Side-chain changes in an antibody Fv modelled against a TusA family sulfurtransferase

The target is a sulfurtransferase TusA family protein from Sulfolobaceae.

Target sequence: MKELEIKDACPSGFIQLMEVWKNIKGEEEIIIRTPWGGMVDDLKNWCKETGNEFLGYEKNGSETLIRLKLKR

Starting Fv, numbered sequentially along each chain: VH: EVQLLESGGGLEQPGGSLRLSCVVSGFTSEFKFENWVRQAPGKGLEWVAIIIFDPFLIYHADSVKGRFTISRDDSKNTLFLQMNNLRAEDTAVYYCTTINVDSSYVTLDFWGQGTLVTVSS VL: DIVMTQSPLSLPVSPGEPASISCRSTQSLLSNGGNYLDWYLQKPGQSPQLLIYLASKRYSGVPDRFSGSGSGTYFTLKISRVEAEDFGVYYCVQLFQRFPTFGQGTKLEIK

Structure prediction before any mutation:
């Protein structure tokens, strides 16, 4: 399971995720670690629009961990 | 050189519809963050909608949600704003603009000249 | 949503005098050592033009009489000596979220 840390401004964070998604083969689960709790709703919408799967999230201190299944 | 050119503004009655276009040229970023921003006469700037292209994500301001729809025709490199059920408060100059994302900064570098939408009876 | 609040909303100055405009955000714009706050000038009849990015960095071609400072939730734009071409409306803009939000604008006008 790959982990991706997103601490930049939201536009930069989306680009980081898109670069990861662009390079996967088949299906792959990832964990996104971010201080931005609002990213949960953004990634739900992103998965809905792109055909990727939102698996869930949890709070861990000041960070949020978001689990996705990326499909390419 | 990046250029944005808006069109499609005009005079319309409340409840009517207009479709705005913005032809985007010279922008080479793989990921595009394209916006509509409006400015009512004598008022400040207000964000209206964003489309994030490749992948495709759309967000609208609450004030226009359900009435306006941002879209894009990639083959023509053209951004659209479909405006339905127009209200007097939608009267504004509408700009298209792009968020430029570099490794170290985020800016609204590129703006069109604007197109005027007037909604009055 | 991040709300941006500017002060003052109107700022009369004489040419040659300094000017100072403040901007406050409802949450921090600081990430990875950068503050994602821009300053724009809109001259009458024109589109907004970028002056300052990352709170303090001057955009290409912007005179050094313009300076930006601040961090987190409070930011300041200063003009050391106002010139005739500087009159117009100044906006602070957050670019931290997936879409921008704008301060109300500060009209810099001749006293």
């Amino acid at each position: 399971m790959k982990e991706l840390e997103i601490k930049d401004a939201c536009p930069s964070g989306f680009i980081q995720l898109m670069e990861v998604w662009k390079n996967i083969k088949g299906e792959e689960e990832i964990i996104i670690r971010t201080p931005w709790g609002g990213m949960v709703d953004d990634l739900k919408n992103w998965c809905k629009e792109t055909g990727n799967e939102f698996l869930g999230y949890e709070k861990n201190g000041s960070e949020t961990l978001i689990r996705l299944k990326l499909k390419r | 050189e990046v250029q944005l050119l808006e069109s499609g503004g005009g005079l319309e009655q409340p409840g009517g519809s207009l479709r705005l276009s913005c032809v985007v040229s010279g922008f080479t970023s793989e990921f595009k963050f394209e916006n509509w921003v409006r400015q009512a006469p004598g008022k400040g700037l207000e964000w209206v909608a964003i489309i994030i292209f490749d992948p495709f994500l759309i967000y609208h301001a609450d004030s226009v949600k359900g009435r306006f729809t941002i879209s894009r025709d990639d083959s023509k490199n053209t951004l659209f704003l479909q405006m339905n059920n127009l209200r007097a408060e939608d009267t504004a100059v509408y700009y298209c603009t792009t968020i430029n994302v570099d490794s170290s900064y985020v800016t609204l570098d590129f703006w069109g000249q604007g197109t005027l939408v007037t909604v009055s009876s | 949503d991040i709300v941006m609040t500017q002060s003052p909303l109107s700022l009369p100055v004489s040419p040659g005098e300094p000017a100072s405009i403040s901007c406050r955000s409802t949450q921090s714009l600081l990430s990875n050592g950068g503050n994602y706050l821009d300053w724009y000038l809109q001259k009458p009849g024109q589109s907004p033009q970028l002056l300052i990015y990352l709170a303090s960095k001057r955009y290409s071609g912007v005179p050094d009489r313009f300076s930006g400072s601040g961090s987190g939730t409070y930011f300041t734009l200063k003009i050391s000596r106002v010139e005739a071409e500087d009159f117009g409306v100044y906006y602070c803009v957050q670019l931290f979220q997936r879409f921008p939000t704008f301060g109300q604008g500060t009209k810099l006008e001749i006293k």

All structures and outcomes described here are predicted by computation, and none is measured.

The first design changes heavy-chain F to S at position 56 and D to F at position 102. There is reason to expect that binding is neither stronger nor weaker than at the start. F56 in CDR-H2 only grazes target E49, and D102 in CDR-H3 only grazes target S12. Neither replacement keeps a steady contact, although heavy-chain Y59 gains a hydrogen bond to target N45. Little seems to depend on either side chain in this pose, and the starting design remains the running best.

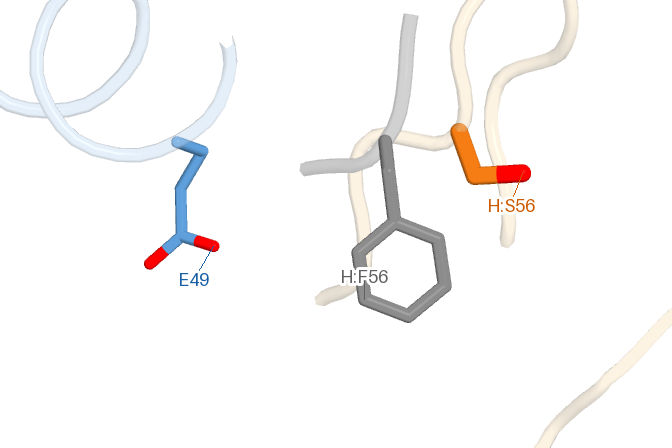
Heavy-chain F to S at position 56 near target E49, with the old side chain gray, the new one orange and the target's residues blue. Throughout, dashed lines are the polar contacts of just the one model drawn; the text follows the consensus of the predictions, so the two can differ.

Changing light-chain F to V at position 96 and R to Y at position 98, both in CDR-L3, is on my reading of the predictions immaterial to binding. Valine preserves the packing on target A9 and W36 and the backbone hydrogen bond to target C10. Tyrosine gives up the salt bridge to target D42 but lies against C10, P11, F14 and D42, so added packing may offset the lost charge pair. Neither change is kept.

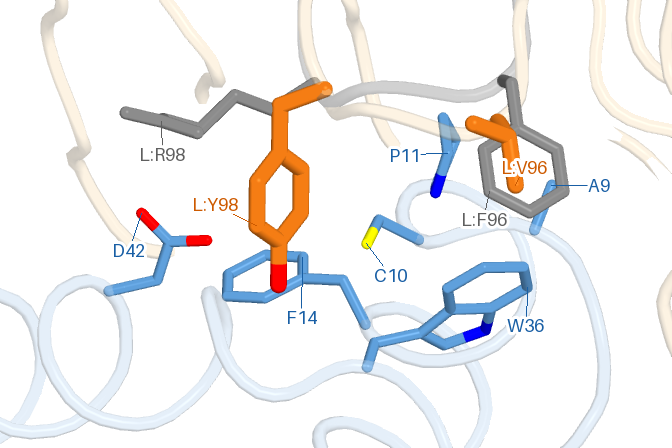
Light-chain F to V at position 96 and R to Y at position 98, with target A9, C10, P11, F14, W36 and D42.

Next come heavy-chain L to K at position 57 and light-chain Y to W at position 36. Here predicted binding falls sharply, and no reliable complex emerges. In the running best, L57 rests on target F14, N45 and W46, and Y36 on target A9. A charged lysine plausibly suits that largely aromatic patch poorly, but the bulkier tryptophan could also be responsible.

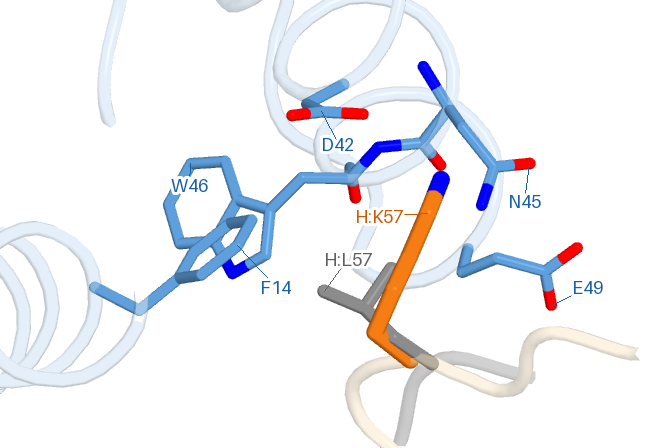
Heavy-chain L to K at position 57, laid onto the earlier pose, with target F14, D42, N45, W46 and E49.

With heavy-chain F to D at position 56 and light-chain L to M at position 30, binding is expected to stay about the same. Aspartate skims target E49 as phenylalanine does, and position 30 has no steady contact in either form. Both appear peripheral in this pose, and the running best stands.

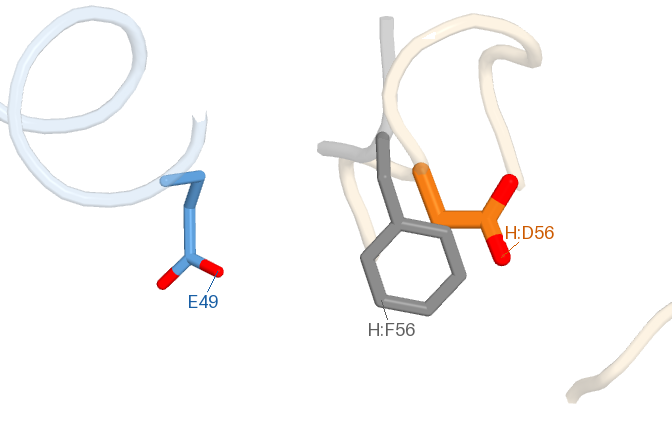
Heavy-chain F to D at position 56, with target E49.

Light-chain F to W at position 96 is, as I read the model, neither a gain nor a loss for binding. Tryptophan no longer packs on target A9, but retains the contact with target W36 and the backbone hydrogen bond to C10. Because that bond needs no particular side chain, it may explain the tolerance of different sizes here. The change is not retained.

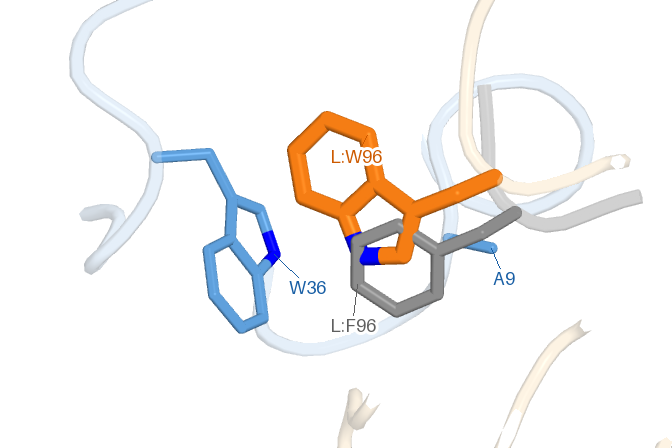
Light-chain F to W at position 96, with target A9 and W36.

The next design changes light-chain L to F at position 30 and L to P at position 95. Here the pair lowers predicted binding and leaves the pose uncertain. L30 has no steady contact and L95 only brushes target A9 and P11, so lost contacts explain little. Proline might distort CDR-L3 beside the backbone bond at position 96, though the two changes are not separated.

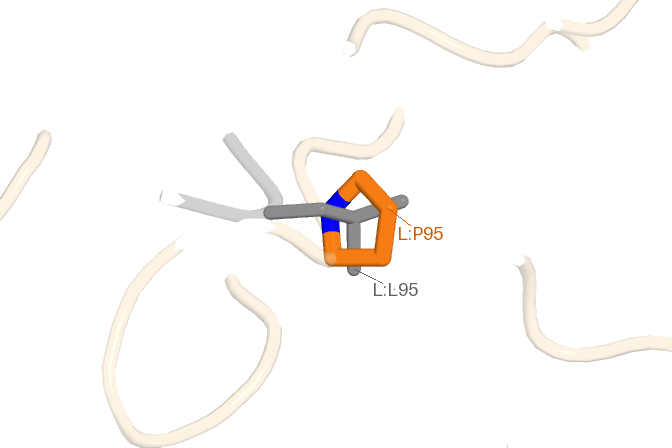
Light-chain L to P at position 95, with no target residue near enough to draw.

There is reason to expect that heavy-chain Y to P at position 59 weakens binding. Tyrosine lies at the edge of target D42 and N45, whereas the proline variant cannot be placed with confidence. Since the original contacts are light, the cost may come from proline restricting the backbone near L57. Tyrosine stays.

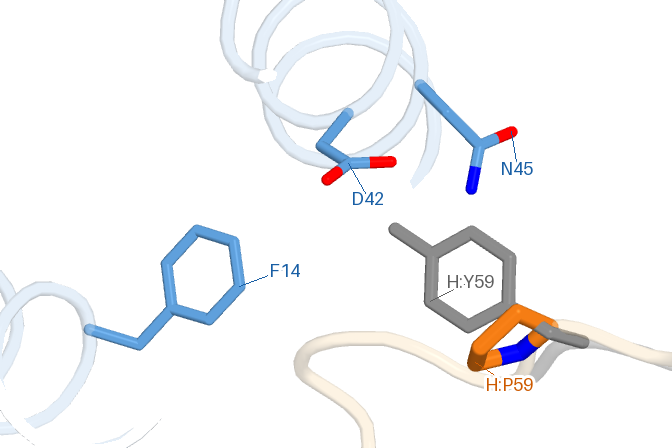
Heavy-chain Y to P at position 59, with target F14, D42 and N45.

Heavy-chain P to A at position 55 is, in my view of the predictions, a gain for binding. Proline has no steady contact and alanine merely grazes target E49, which hardly explains the result. However, neighbouring F56 now packs on target W21, W46 and T50, suggesting that removing the proline lets CDR-H2 settle against the target's helices. This design becomes the running best.

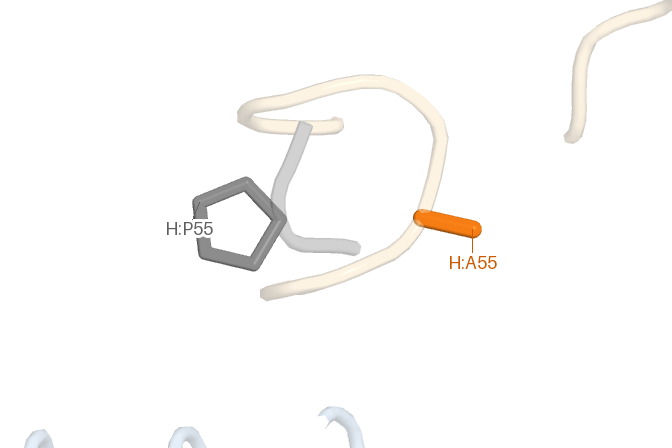
Heavy-chain P to A at position 55, with the old binder laid onto the new pose and no target residue near enough to draw.

On this background, light-chain Y to K at position 36 and Y to A at position 59 lower predicted binding. K36 trades packing on target A9 for a salt bridge to target D8, while position 59 has no steady contact before or after. The pose shifts: heavy-chain F56 gains target E49, but heavy-chain F53 leaves target F14 and M18, and light-chain S31 loses its hydrogen bond to the target K7 backbone. The new charge pair apparently fails to repay these losses.

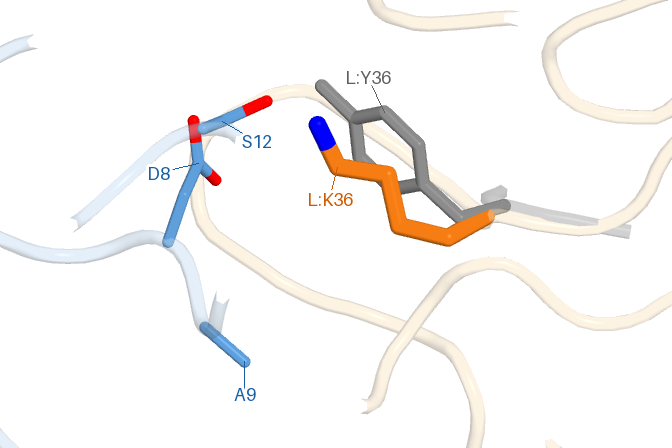
Light-chain Y to K at position 36, with target D8, A9 and S12.

Heavy-chain F to D at position 56, now made alone and beside A55, is expected to weaken binding. The phenylalanine in the running best sits against target W21, W46 and T50, whereas aspartate makes only glancing contact with W46, E49 and T50. The same change passed without apparent cost when the ring was scarcely engaged, so its effect seems to depend on how the loop lies.

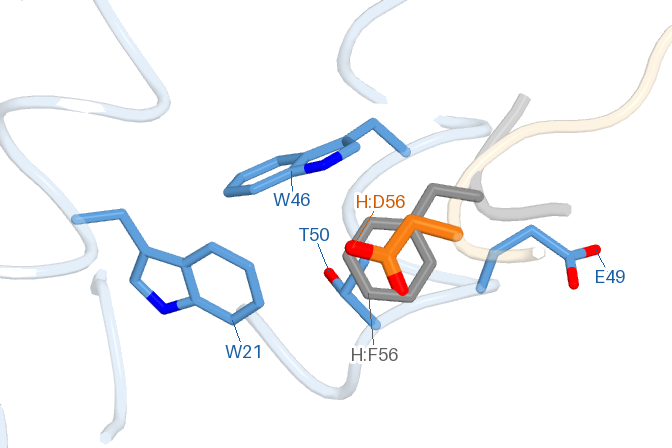
Heavy-chain F to D at position 56, with target W21, W46, E49 and T50.

I read heavy-chain F to Y at position 31, together with light-chain G to R at position 34, as a predicted gain for binding. In CDR-H1, tyrosine keeps the ring packing on target I15, M18 and E19 and adds hydrogen bonds to E19 and K22. In CDR-L1, arginine forms a salt bridge to target D8 where glycine had no steady contact. Each adds polar interactions without sacrificing packing, and either could account for the gain. Both enter the running best.

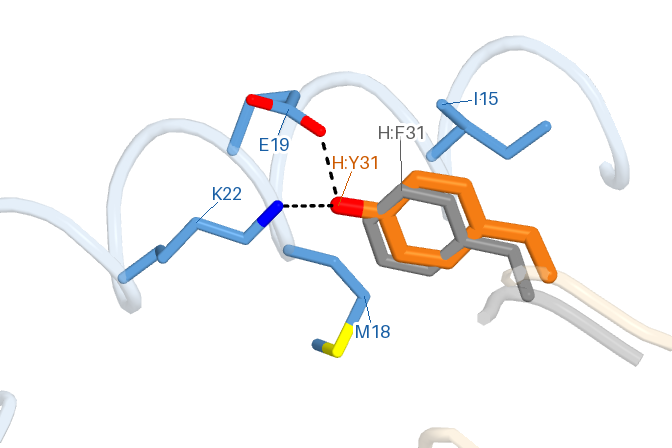
Heavy-chain F to Y at position 31, with target I15, M18, E19 and K22.

Here heavy-chain S to G at position 104 keeps predicted binding steady. Neither residue engages the target consistently, so this CDR-H3 side chain probably contributes little. Serine is retained.

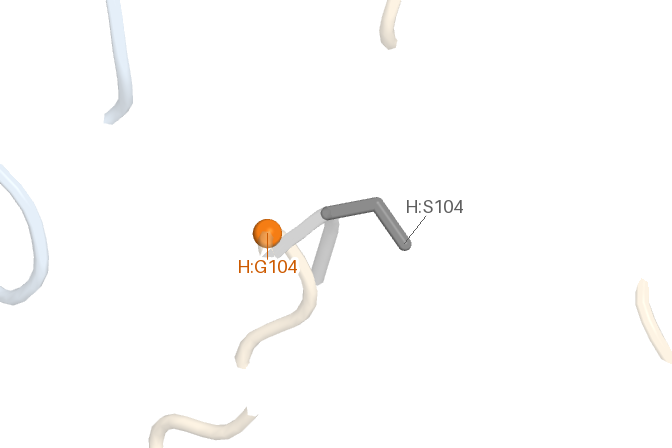
Heavy-chain S to G at position 104, with no target residue near enough to draw.

Heavy-chain F to W at position 33 and F to N at position 56 give reason to expect weaker binding. W33 adds target F14 to the packing on P11 and I15, while N56 loosens the contact with target T50. Light-chain S31 gains target D8, but heavy-chain I52 loses target F14, V101 loses target S12, and Y59 loses a hydrogen bond to target D42. The larger ring may crowd its neighbours, although removing F56 could also explain the decline.

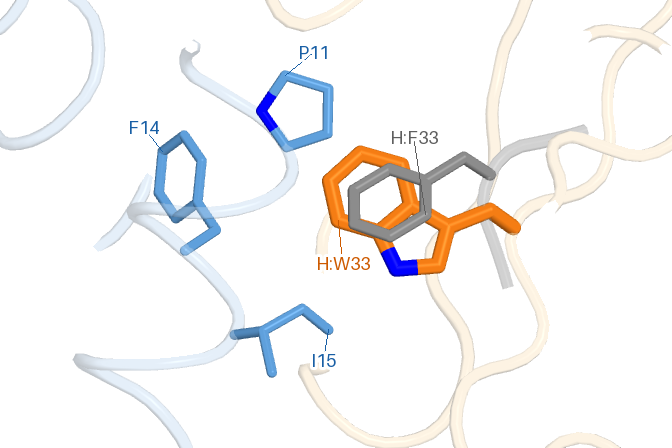
Heavy-chain F to W at position 33, with target P11, F14 and I15.

Heavy-chain F to R at position 33 is, as I interpret the model, a large loss for binding. Phenylalanine covers target P11 and I15, and with arginine no dependable pose is found. This lone change suggests that the nonpolar patch accommodates a charged side chain badly.

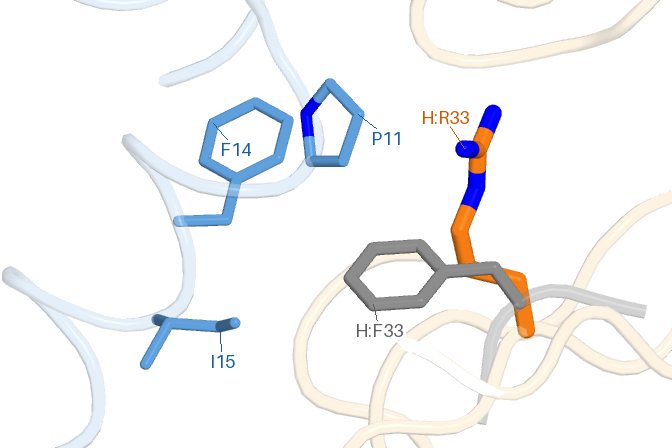
Heavy-chain F to R at position 33, with target P11, F14 and I15.

Another design changes heavy-chain I to S at position 52 and light-chain R to D at position 98. Here predicted binding drops steeply, and the binder has no well-defined placement. Serine removes the hydrophobic bulk that meets target F14, and aspartate puts a like charge where arginine pairs with target D42. Either could be damaging, and the running best keeps I52 and R98.

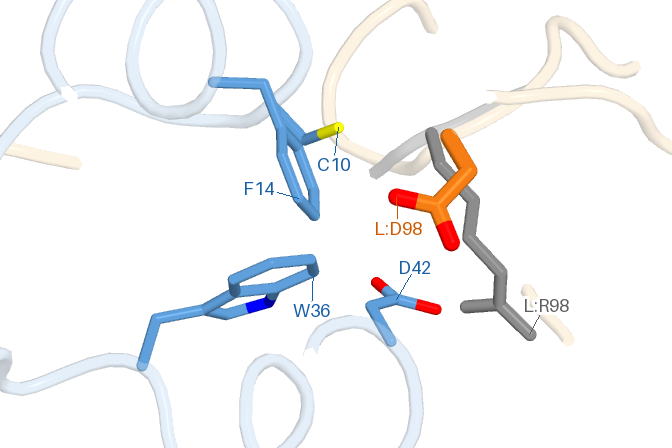
Light-chain R to D at position 98, with target C10, F14, W36 and D42.

Heavy-chain A to G at position 55 and light-chain F to L at position 96 are together expected to strengthen binding. Glycine exchanges faint contacts with target M18, W46 and T50 for a faint one with E49. Leucine keeps the packing on target A9 and W36 and the backbone bond to C10. These contacts do not explain the gain, though extra freedom in CDR-H2 may contribute. Both changes are carried forward.

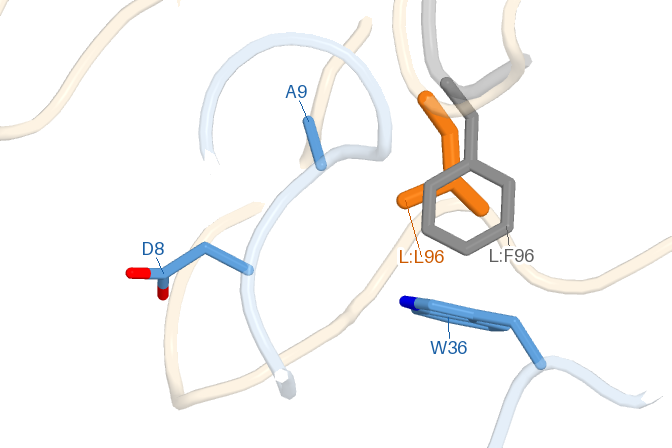
Light-chain F to L at position 96, with target D8, A9 and W36.

This last design is the best overall, with a confidently modelled interface and predicted binding far better than at the start. It carries heavy-chain Y31 and G55 and light-chain R34 and L96.

Final Fv: VH: EVQLLESGGGLEQPGGSLRLSCVVSGFTSEYKFENWVRQAPGKGLEWVAIIIFDGFLIYHADSVKGRFTISRDDSKNTLFLQMNNLRAEDTAVYYCTTINVDSSYVTLDFWGQGTLVTVSS VL: DIVMTQSPLSLPVSPGEPASISCRSTQSLLSNGRNYLDWYLQKPGQSPQLLIYLASKRYSGVPDRFSGSGSGTYFTLKISRVEAEDFGVYYCVQLLQRFPTFGQGTKLEIK

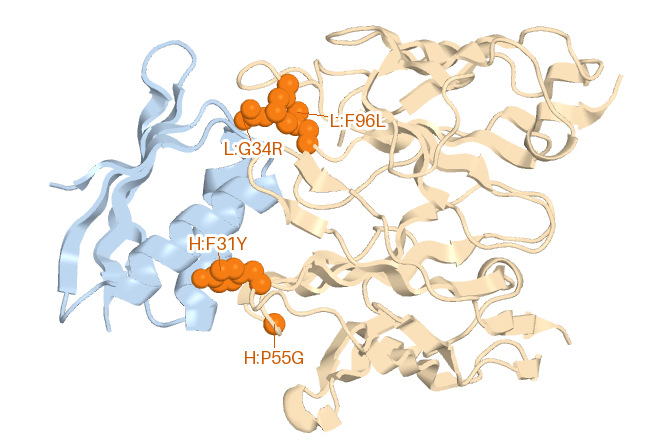
The final complex, with the target pale blue, the binder pale orange and side chains that differ from the start as orange spheres.

The predictions favor a heavy chain that covers the target's helical P11, F14, I15, M18, W21 and W46 with hydrophobic side chains: F33, I52, F53, F56, L57 and V101. They favor a small residue over proline at heavy-chain position 55, after which the ring at 56 matters. Around this core, the favored design pairs heavy-chain E30 with target K22, heavy-chain Y31 with target E19, light-chain R34 with target D8 and light-chain R98 with target D42. Light-chain Y36 covers target A9, and light-chain position 96 accepts varied hydrophobic residues while its backbone bonds to target C10.

The predictions argue against arginine at heavy-chain position 33, aspartate at an engaged heavy-chain position 56 and proline at heavy-chain position 59. On evidence from paired changes only, they also discourage lysine at heavy-chain position 57, serine at heavy-chain position 52, and, in the light chain, replacing Y36, proline at position 95 and aspartate at position 98.